Target, a bacterial rhodanese domain-containing protein: MANHSDDFLKLAAEAKSRIRQVSPVEAEQLVDQGALLLDVRERDEFERGHLDGATHMSRGILEMHIGELAANKATPIVCYCGGGNRGALAAESLQRMGYTQVVSIEGGLAACNTQKD

Starting nanobody: QVQLVETGGGLVQPGGSLRLSCAASGFTFSNYYIGWARQVPGKGLEWVSYIRYDGTTGYQSSVKGRFTISRDNAKSTVYLQMNSLKPEDTAVYYCARGRPFSKFSGSTSDYSYWGQGTQVTVSS

Co-folded model of the target and the binder:
């Protein structure tokens, strides 16, 4: 159990080192200026509450379907999840597909909720 | 590229009704909340109503029960049905897209993109 969490955290840390993370404030500005906001969590998490403006795009279908939302590889994309790890993995995967303006929200939805206060 | 265009304003007698429309483009309409605000002559800009992606609505106390906001995601359009209009409702009405991550505080600072406005005049 702890080894799976440690392996996941290592993988996420590697992704974070390869992508740009942004604060919730920076993310809000990017989305307000036209960036695509992707919630990469599972459907049930999304339905329990998500950021306004977010499109649901589970990591399990992301690469398969992102072109339908963002055919232009220069489209700015902001990824997020609950805590920032899955969002970083999503951003790294999109960068590998050639998306040039992809970021992840550092601290995920949790950080966005604390920044509101 | 974000555009919001209001229509449906005009002159109406007290007690009358008007329906405002706001046609939106340049963003994924169904994912955002949209609101109405108004500029009353000689006063500042005040919010009127909002509608969220999930259909949740809010109204300023002075219009609650008289105004109804609705959305048609297929047409990327928001409506404001204004009934029992009063002279105090005379204003330029603006449609606006909500800021992402908004608190829904009932403030015009909750909105980032604004239309050009449509005049509503309530006068006998």
């Amino acid at each position: 159990m702890a080894n799976h969490s440690d392996d996941f955290l290592k993988l996420a840390a590697e992704a974070k080192s390869r992508i740009r993370q942004v604060s919730p404030v920076e993310a809000e500005q990017l989305v307000d200026q036209g960036a695509l906001l992707l919630d990469v969590r599972e459907r049930d998490e999304f339905e329990r509450g998500h950021l306004d403006g977010a499109t649901h795009m589970s990591r399990g279908i992301l690469e398969m379907h992102i072109g339908e939302l963002a055919a232009n590889k220069a489209t700015p994309i902001v990824c997020y999840c609950g805590g920032g790890n899955r969002g970083a993995l999503a951003a790294e995967s999109l960068q590998r597909m050639g998306y040039t303006q992809v970021v992840s929200i550092e601290g995920g939805l949790a950080a966005c909720n604390t920044q509101k206060d | 590229q974000v555009q919001l265009v209001e229509t449906g304003g005009g002159l109406v007698q007290p007690g009358g009704s008007l329906r405002l429309s706001c046609a939106a483009s340049g963003f994924t309409f169904s994912n955002y909340y949209i609101g109405w605000a108004r500029q009353v002559p000689g006063k500042g800009l005040e919010w009127v109503s909002y509608i969220r992606y999930d259909g949740t609505t809010g109204y300023q106390s002075s219009v609650k029960g008289r105004f109804t906001i609705s959305r048609d995601n297929a047409k990327s359009t928001v409506y404001l049905q204004m009934n029992s209009l009063k002279p105090e409702d005379t204003a330029v009405y603006y449609c606006a897209r909500g800021r992402p991550f908004s608190k829904f505080s009932g403030s015009t600072s909750d909105y980032s993109y604004w239309g050009q406005g449509t005049q509503v005049t309530v006068s006998s």

Every structure and outcome here comes from a computed model of the interface, and none is measured.

## Round 1: Tyr32→Ile

What happens when Tyr32→Ile replaces an aromatic ring in the binder's CDR1 with a branched side chain?

Result: Predicted affinity decreases, and the starting design remains the baseline. Tyr32 rests against target Gly53, while the isoleucine variant cannot be placed reliably on the target. Glycine leaves its backbone exposed, and a flat ring probably covers that surface better than isoleucine can.

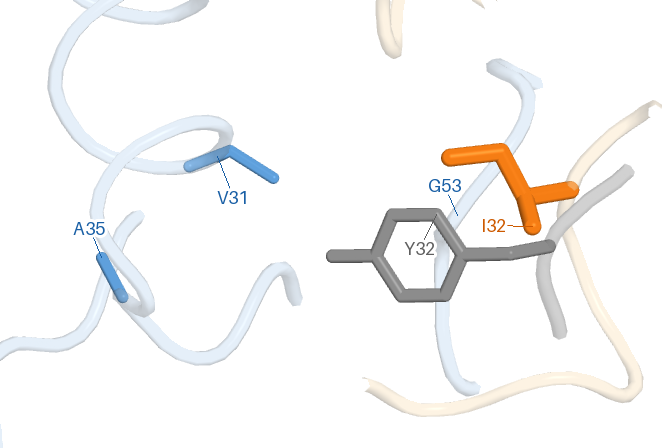
Tyr32→Ile beside target Val31, Ala35 and Gly53, with the old side chain in gray, the new one in orange and target residues in blue. Dashes in these pictures mark polar contacts in a single prediction; the text goes by what most predictions agree on, which may be fewer bonds.

## Round 2: Arg99→Gly

How does the binder respond when Arg99→Gly removes a long, positive side chain from CDR3?

Result: The modelled interface deteriorates, so Arg99 stays. The arginine forms a salt bridge with target Glu28, and with glycine no dependable binding pose emerges. Both the lost side chain and a more flexible loop could contribute.

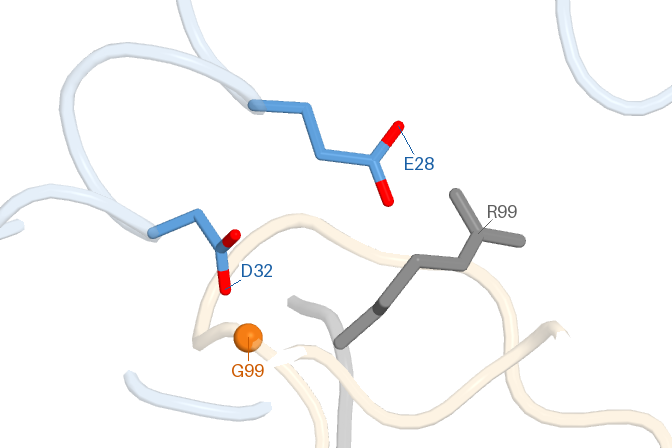
Arg99→Gly near target Glu28 and Asp32, with the variant overlaid on the earlier design's pose.

## Round 3: Arg52→Glu

What does reversing a charge in the binder's CDR2 with Arg52→Glu do?

Result: Predicted affinity is essentially unchanged, and the baseline stands. Binder Arg52 makes a salt bridge with target Asp52, whereas the glutamate finds no lasting partner.

Elsewhere, binder Tyr53 and the backbone of Phe101 gain hydrogen bonds to target Asp52, and binder Asn31 gains one to target Gly53. Binder Tyr53, Pro100 and Tyr113 also give up some contacts, so the gains and losses may roughly cancel.

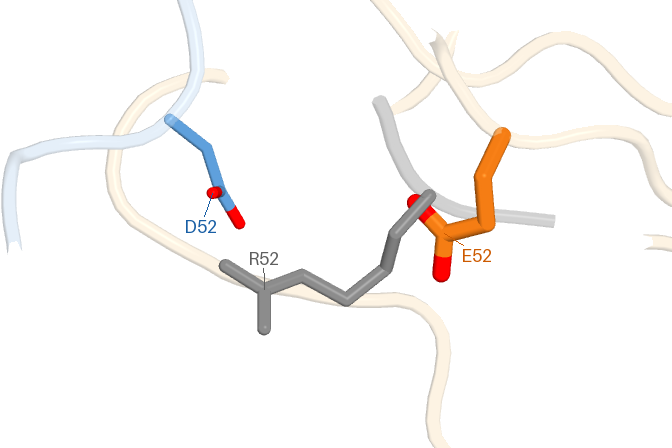
Arg52→Glu in the binder, shown with target Asp52.

## Round 4: Tyr53→Lys

Next door in CDR2, what comes of trading a ring for a positive charge with Tyr53→Lys?

Result: The substitution is predicted to weaken binding and is dropped. Binder Tyr53 lies against target His50 and Asp52, and the lysine variant has no clear placement. Although lysine could in principle pair with the aspartate, this patch seems to prefer the broad surface of a ring.

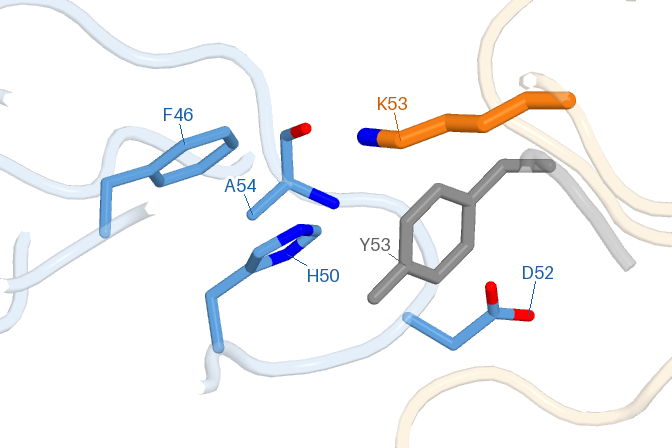
Tyr53→Lys with target Phe46, His50, Asp52 and Ala54.

## Round 5: Arg52→Ile

Back at binder position 52, how does the nonpolar substitution Arg52→Ile fare?

Result: The modelled interface holds about level, and the baseline keeps its arginine. Isoleucine loses the salt bridge to target Asp52 and makes no stable contact of its own. Binder Tyr53 also stops packing against that aspartate, while binder Phe101 gains a backbone hydrogen bond to it and a contact with target Val31. With both glutamate and isoleucine tolerated, the Arg52 salt bridge appears dispensable.

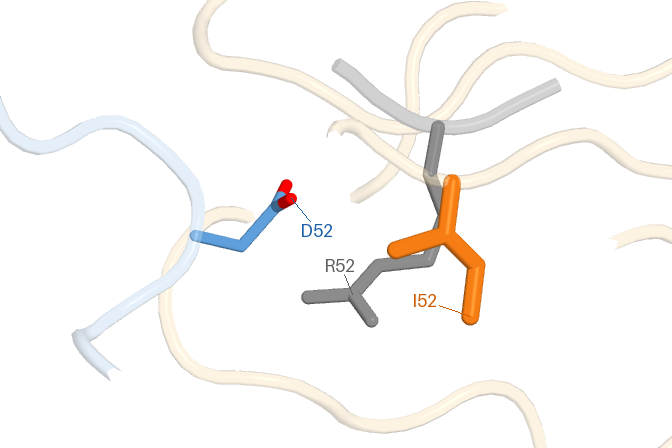
Arg52→Ile in the binder, shown with target Asp52.

## Round 6: Pro100→Gly

What follows when Pro100→Gly swaps the most constrained residue for the most flexible in the binder's CDR3?

Result: Predicted affinity decreases, so proline is retained. Its ring nestles against Glu28, Val31 and Asp32 on a target helix, and the glycine variant's pose is uncertain. Proline plausibly supplies a compact packing surface while also holding the loop in shape, and glycine offers neither.

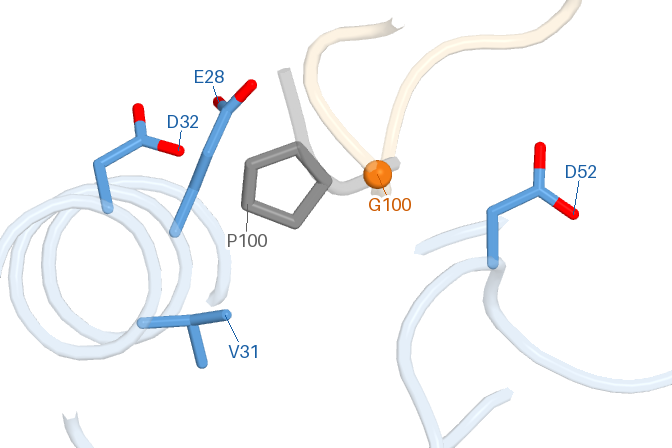
Pro100→Gly with target Glu28, Val31, Asp32 and Asp52.

## Round 7: Tyr32→Phe

Does it matter if Tyr32→Phe removes just a hydroxyl from the binder's CDR1?

Result: The modelled interface improves, and this variant becomes the baseline. Phe32 covers target Gly53 as tyrosine does, and the neighbouring binder Asn31 gains a hydrogen bond to that glycine's backbone. Taken with the isoleucine result, this suggests that the ring is the useful part and that it sits more comfortably without a polar tip.

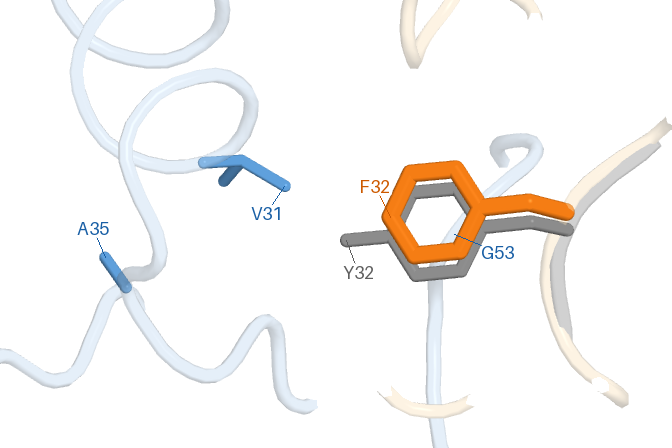
Tyr32→Phe with target Val31, Ala35 and Gly53.

## Round 8: Ser112→His

Near the end of the binder's CDR3, what is the effect of enlarging a polar side chain with Ser112→His?

Result: Predicted affinity decreases relative to the new baseline, which keeps its serine. Both side chains hydrogen-bond to target Asp32, and histidine also presses against it. The contacts do not explain the decline, but they show that added contact is no guarantee of improvement.

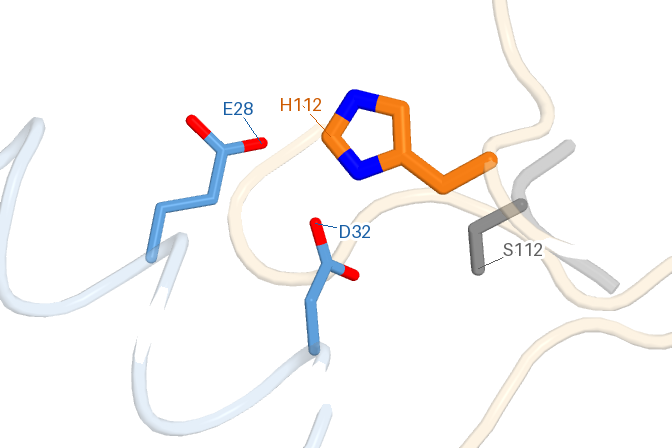
Ser112→His with target Glu28 and Asp32.

## Round 9: Phe101→Lys

What if Phe101→Lys puts a charge in place of a nonpolar ring in the binder's CDR3?

Result: The modelled interface deteriorates, and the substitution is set aside. Phe101 sits among target Ala27, Glu28, Leu37, Leu51, Ile105 and Cys112, a largely hydrophobic pocket. The lysine variant yields no trustworthy pose. Burying a charge there would probably be costly even with Glu28 nearby, and a slender chain would fill the space poorly.

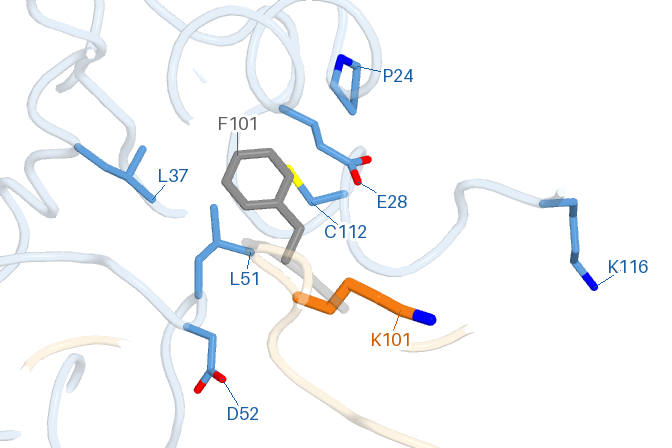
Phe101→Lys with target residues including Pro24, Glu28, Leu37, Leu51 and Cys112.

## Round 10: Tyr113→Lys

How is lysine received at the end of the binder's CDR3, in Tyr113→Lys?

Result: There is little change in predicted affinity, and Tyr113 stays. The tyrosine leans on target Asp32 and hydrogen-bonds to its backbone. Lysine keeps the packing and forms a salt bridge instead. Meanwhile, binder Arg52 and Tyr53 lose contacts with target Asp52, and Tyr53 loses a hydrogen bond to target His50, which may offset the new charge pair.

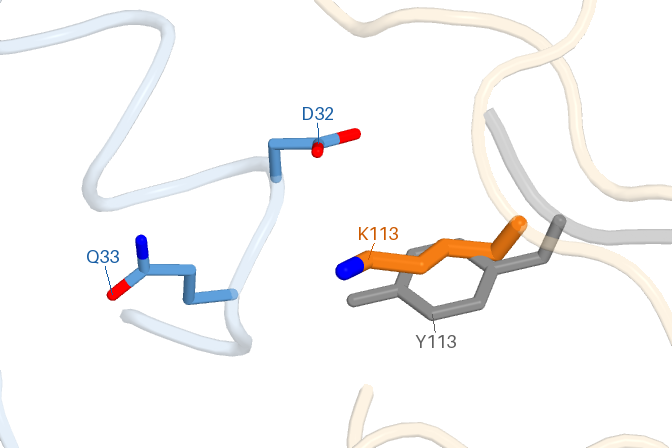
Tyr113→Lys with target Asp32 and Gln33.

## Round 11: Ser102→Arg

What does Ser102→Arg do by adding a positive charge within the binder's CDR3?

Result: The modelled interface is about as good as before, and the baseline is unaltered. Serine only grazes target Asp52 and Lys116, whereas arginine lies along target Glu28 and forms a salt bridge with it. Binder Tyr53 switches its hydrogen bond from target His50 to Asp52, and binder Tyr113 loses its bond to the backbone of target Asp32. The new bridge may do no more than repay that loss and the cost of shedding water.

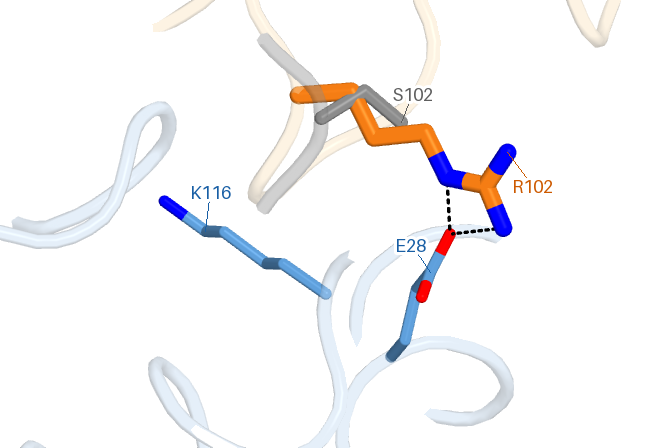
Ser102→Arg with target Glu28 and Lys116.

## Round 12: Phe101→Tyr

Phe101→Tyr keeps the ring in the binder's CDR3 and adds a hydroxyl. What should we expect?

Result: Predicted affinity decreases sharply, and phenylalanine is kept. Its ring occupies the pocket lined by target Leu37, Leu51 and Ile105, but the tyrosine variant settles into no convincing pose. The likely reason is that the pocket has neither room nor a hydrogen-bond partner for the hydroxyl. Lysine and tyrosine both point to a preference for a fully nonpolar side chain.

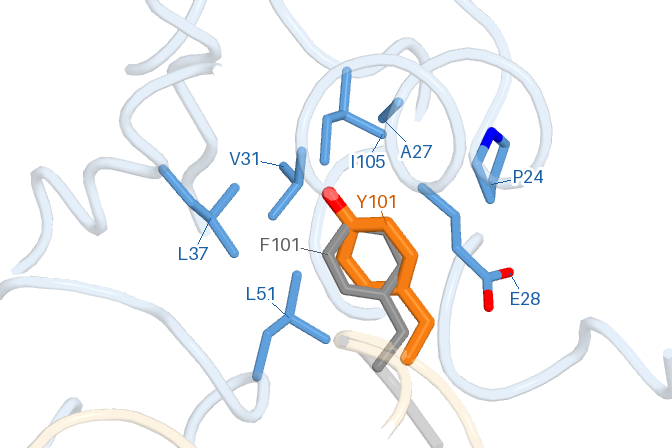
Phe101→Tyr with target residues including Ala27, Val31, Leu37, Leu51 and Ile105.

## Round 13: Pro100→Gly

With Phe32 now in the binder, how does Pro100→Gly turn out in CDR3?

Result: Once again the substitution is predicted to weaken binding, and it is not carried forward. Proline still fits against target Glu28, Val31 and Asp32, and glycine again leaves the pose unresolved. The same outcome in both backgrounds supports a role for proline's packing, its rigidity or both.

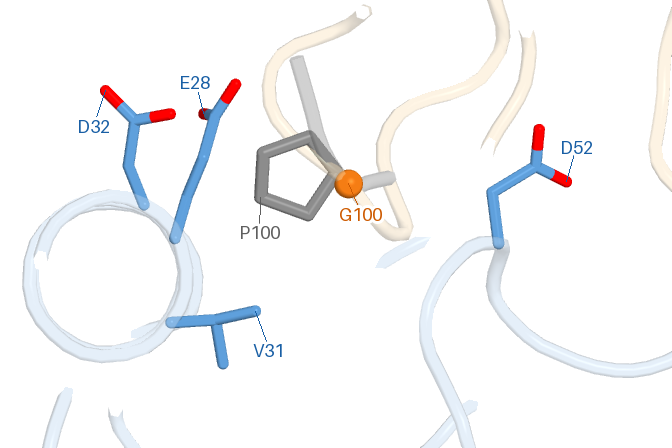
Pro100→Gly shown with Glu28, Val31, Asp32 and Asp52 of the target.

## Round 14: Thr28→Ile

In the binder's CDR1, what happens when Thr28→Ile turns a small polar side chain into a larger nonpolar one?

Result: Predicted affinity increases greatly, and Ile28 joins the baseline. Threonine has no persistent contact with the target, and isoleucine only brushes target Leu36 and Thr55. Binder Tyr33 also gains packing against target Asp52. A nonpolar group near the leucine may help seat CDR1, but these modest contacts do not account for so large an effect.

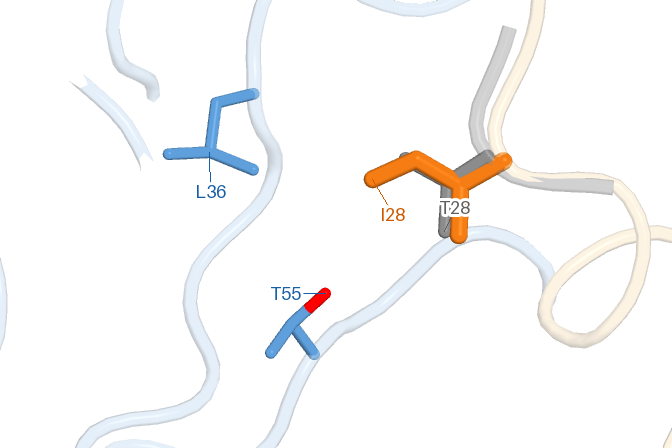
Thr28→Ile with target Leu36 and Thr55.

## Round 15: Ser105→Arg

How does a long, positive side chain fare in the middle of the binder's CDR3, with Ser105→Arg?

Result: The substitution is predicted to strengthen binding and enters the baseline. Serine makes no sustained contact, while arginine reaches target Asp52 to form a salt bridge. Binder Phe101 gains packing against target Pro24 and a hydrogen bond from its backbone to target Glu28. Binder Lys103 shifts from target Lys116 to Asn113.

The new charge pair probably helps. However, binder Arg52's bridge to the same aspartate appears dispensable, so the adjustments along CDR3 may matter too.

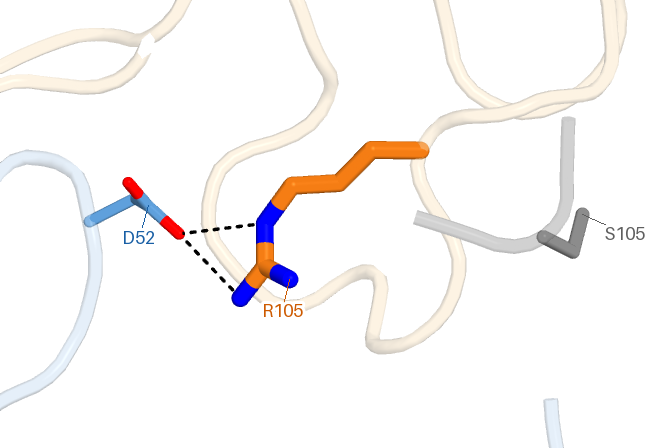
Ser105→Arg near target Asp52, with the earlier binder overlaid on the variant's pose.

## Round 16: Phe104→Ser

What is the consequence of shrinking an aromatic side chain in the binder's CDR3 with Phe104→Ser?

Result: Predicted affinity stays about the same, so the baseline retains Phe104. The ring makes only glancing contact with target Asp117, and serine has no steady partner. The variant also separates binder Asp110 from the like charge of target Asp117, with no evident net benefit. Unlike Phe101, this phenylalanine seems to contribute little.

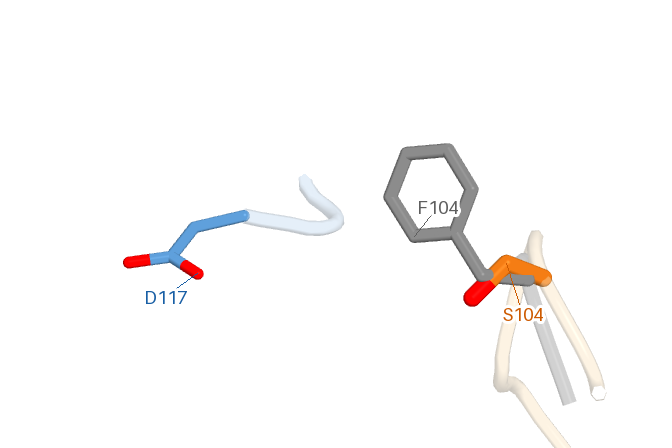
Phe104→Ser with target Asp117.

## What this target wants from a binder

The best design overall carries Tyr32→Phe, Thr28→Ile and Ser105→Arg. Its interface is modelled with confidence, and its predicted affinity is far above that of the start.

Final nanobody: QVQLVETGGGLVQPGGSLRLSCAASGFIFSNFYIGWARQVPGKGLEWVSYIRYDGTTGYQSSVKGRFTISRDNAKSTVYLQMNSLKPEDTAVYYCARGRPFSKFRGSTSDYSYWGQGTQVTVSS

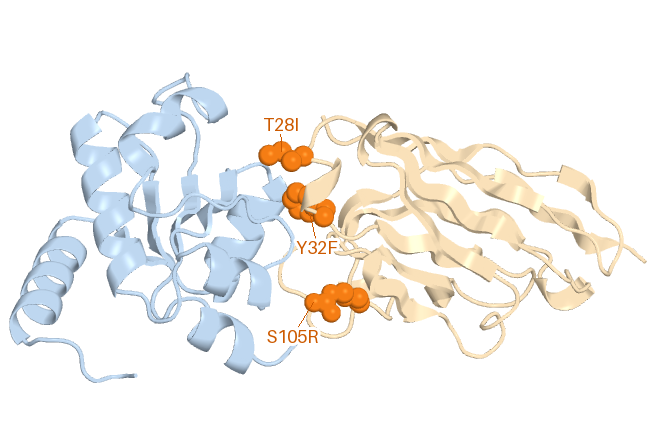
The whole final complex, with the target in pale blue, the binder in pale orange and the side chains that differ from the start as orange spheres.

The predictions favor a nonpolar anchor in CDR3. Binder Phe101 fills the pocket around target Leu37, Leu51 and Ile105, while the rigid Pro100 beside it lies against the target helix. Along the target loop from His50 to Gly53, they favor aromatic rings, with phenylalanine at binder position 32 and tyrosine at 53. At the edge of the site, isoleucine is strongly preferred to threonine at binder position 28.

Around this core, the models favor arginine at particular places facing the target's acidic residues: binder Arg99 by target Glu28, and binder Arg105 by target Asp52. Serine is preferred to histidine at binder position 112, next to target Asp32. Binder Arg97 pairs with that same aspartate, and binder Asn31 hydrogen-bonds to target Gly53, Ala54 and Thr55, although neither binder position is tested by substitution.

The predictions argue against a hydroxyl or a charge at binder position 101, glycine at 99 or 100, and loss of the rings at 32 or 53. Binder positions 52, 102, 104 and 113 tolerate the substitutions tried, and new salt bridges from 102 or 113 bring no clear predicted gain. Positive charge alone is therefore not enough against this acidic surface, and the favored designs add it where it fits while keeping the hydrophobic core intact.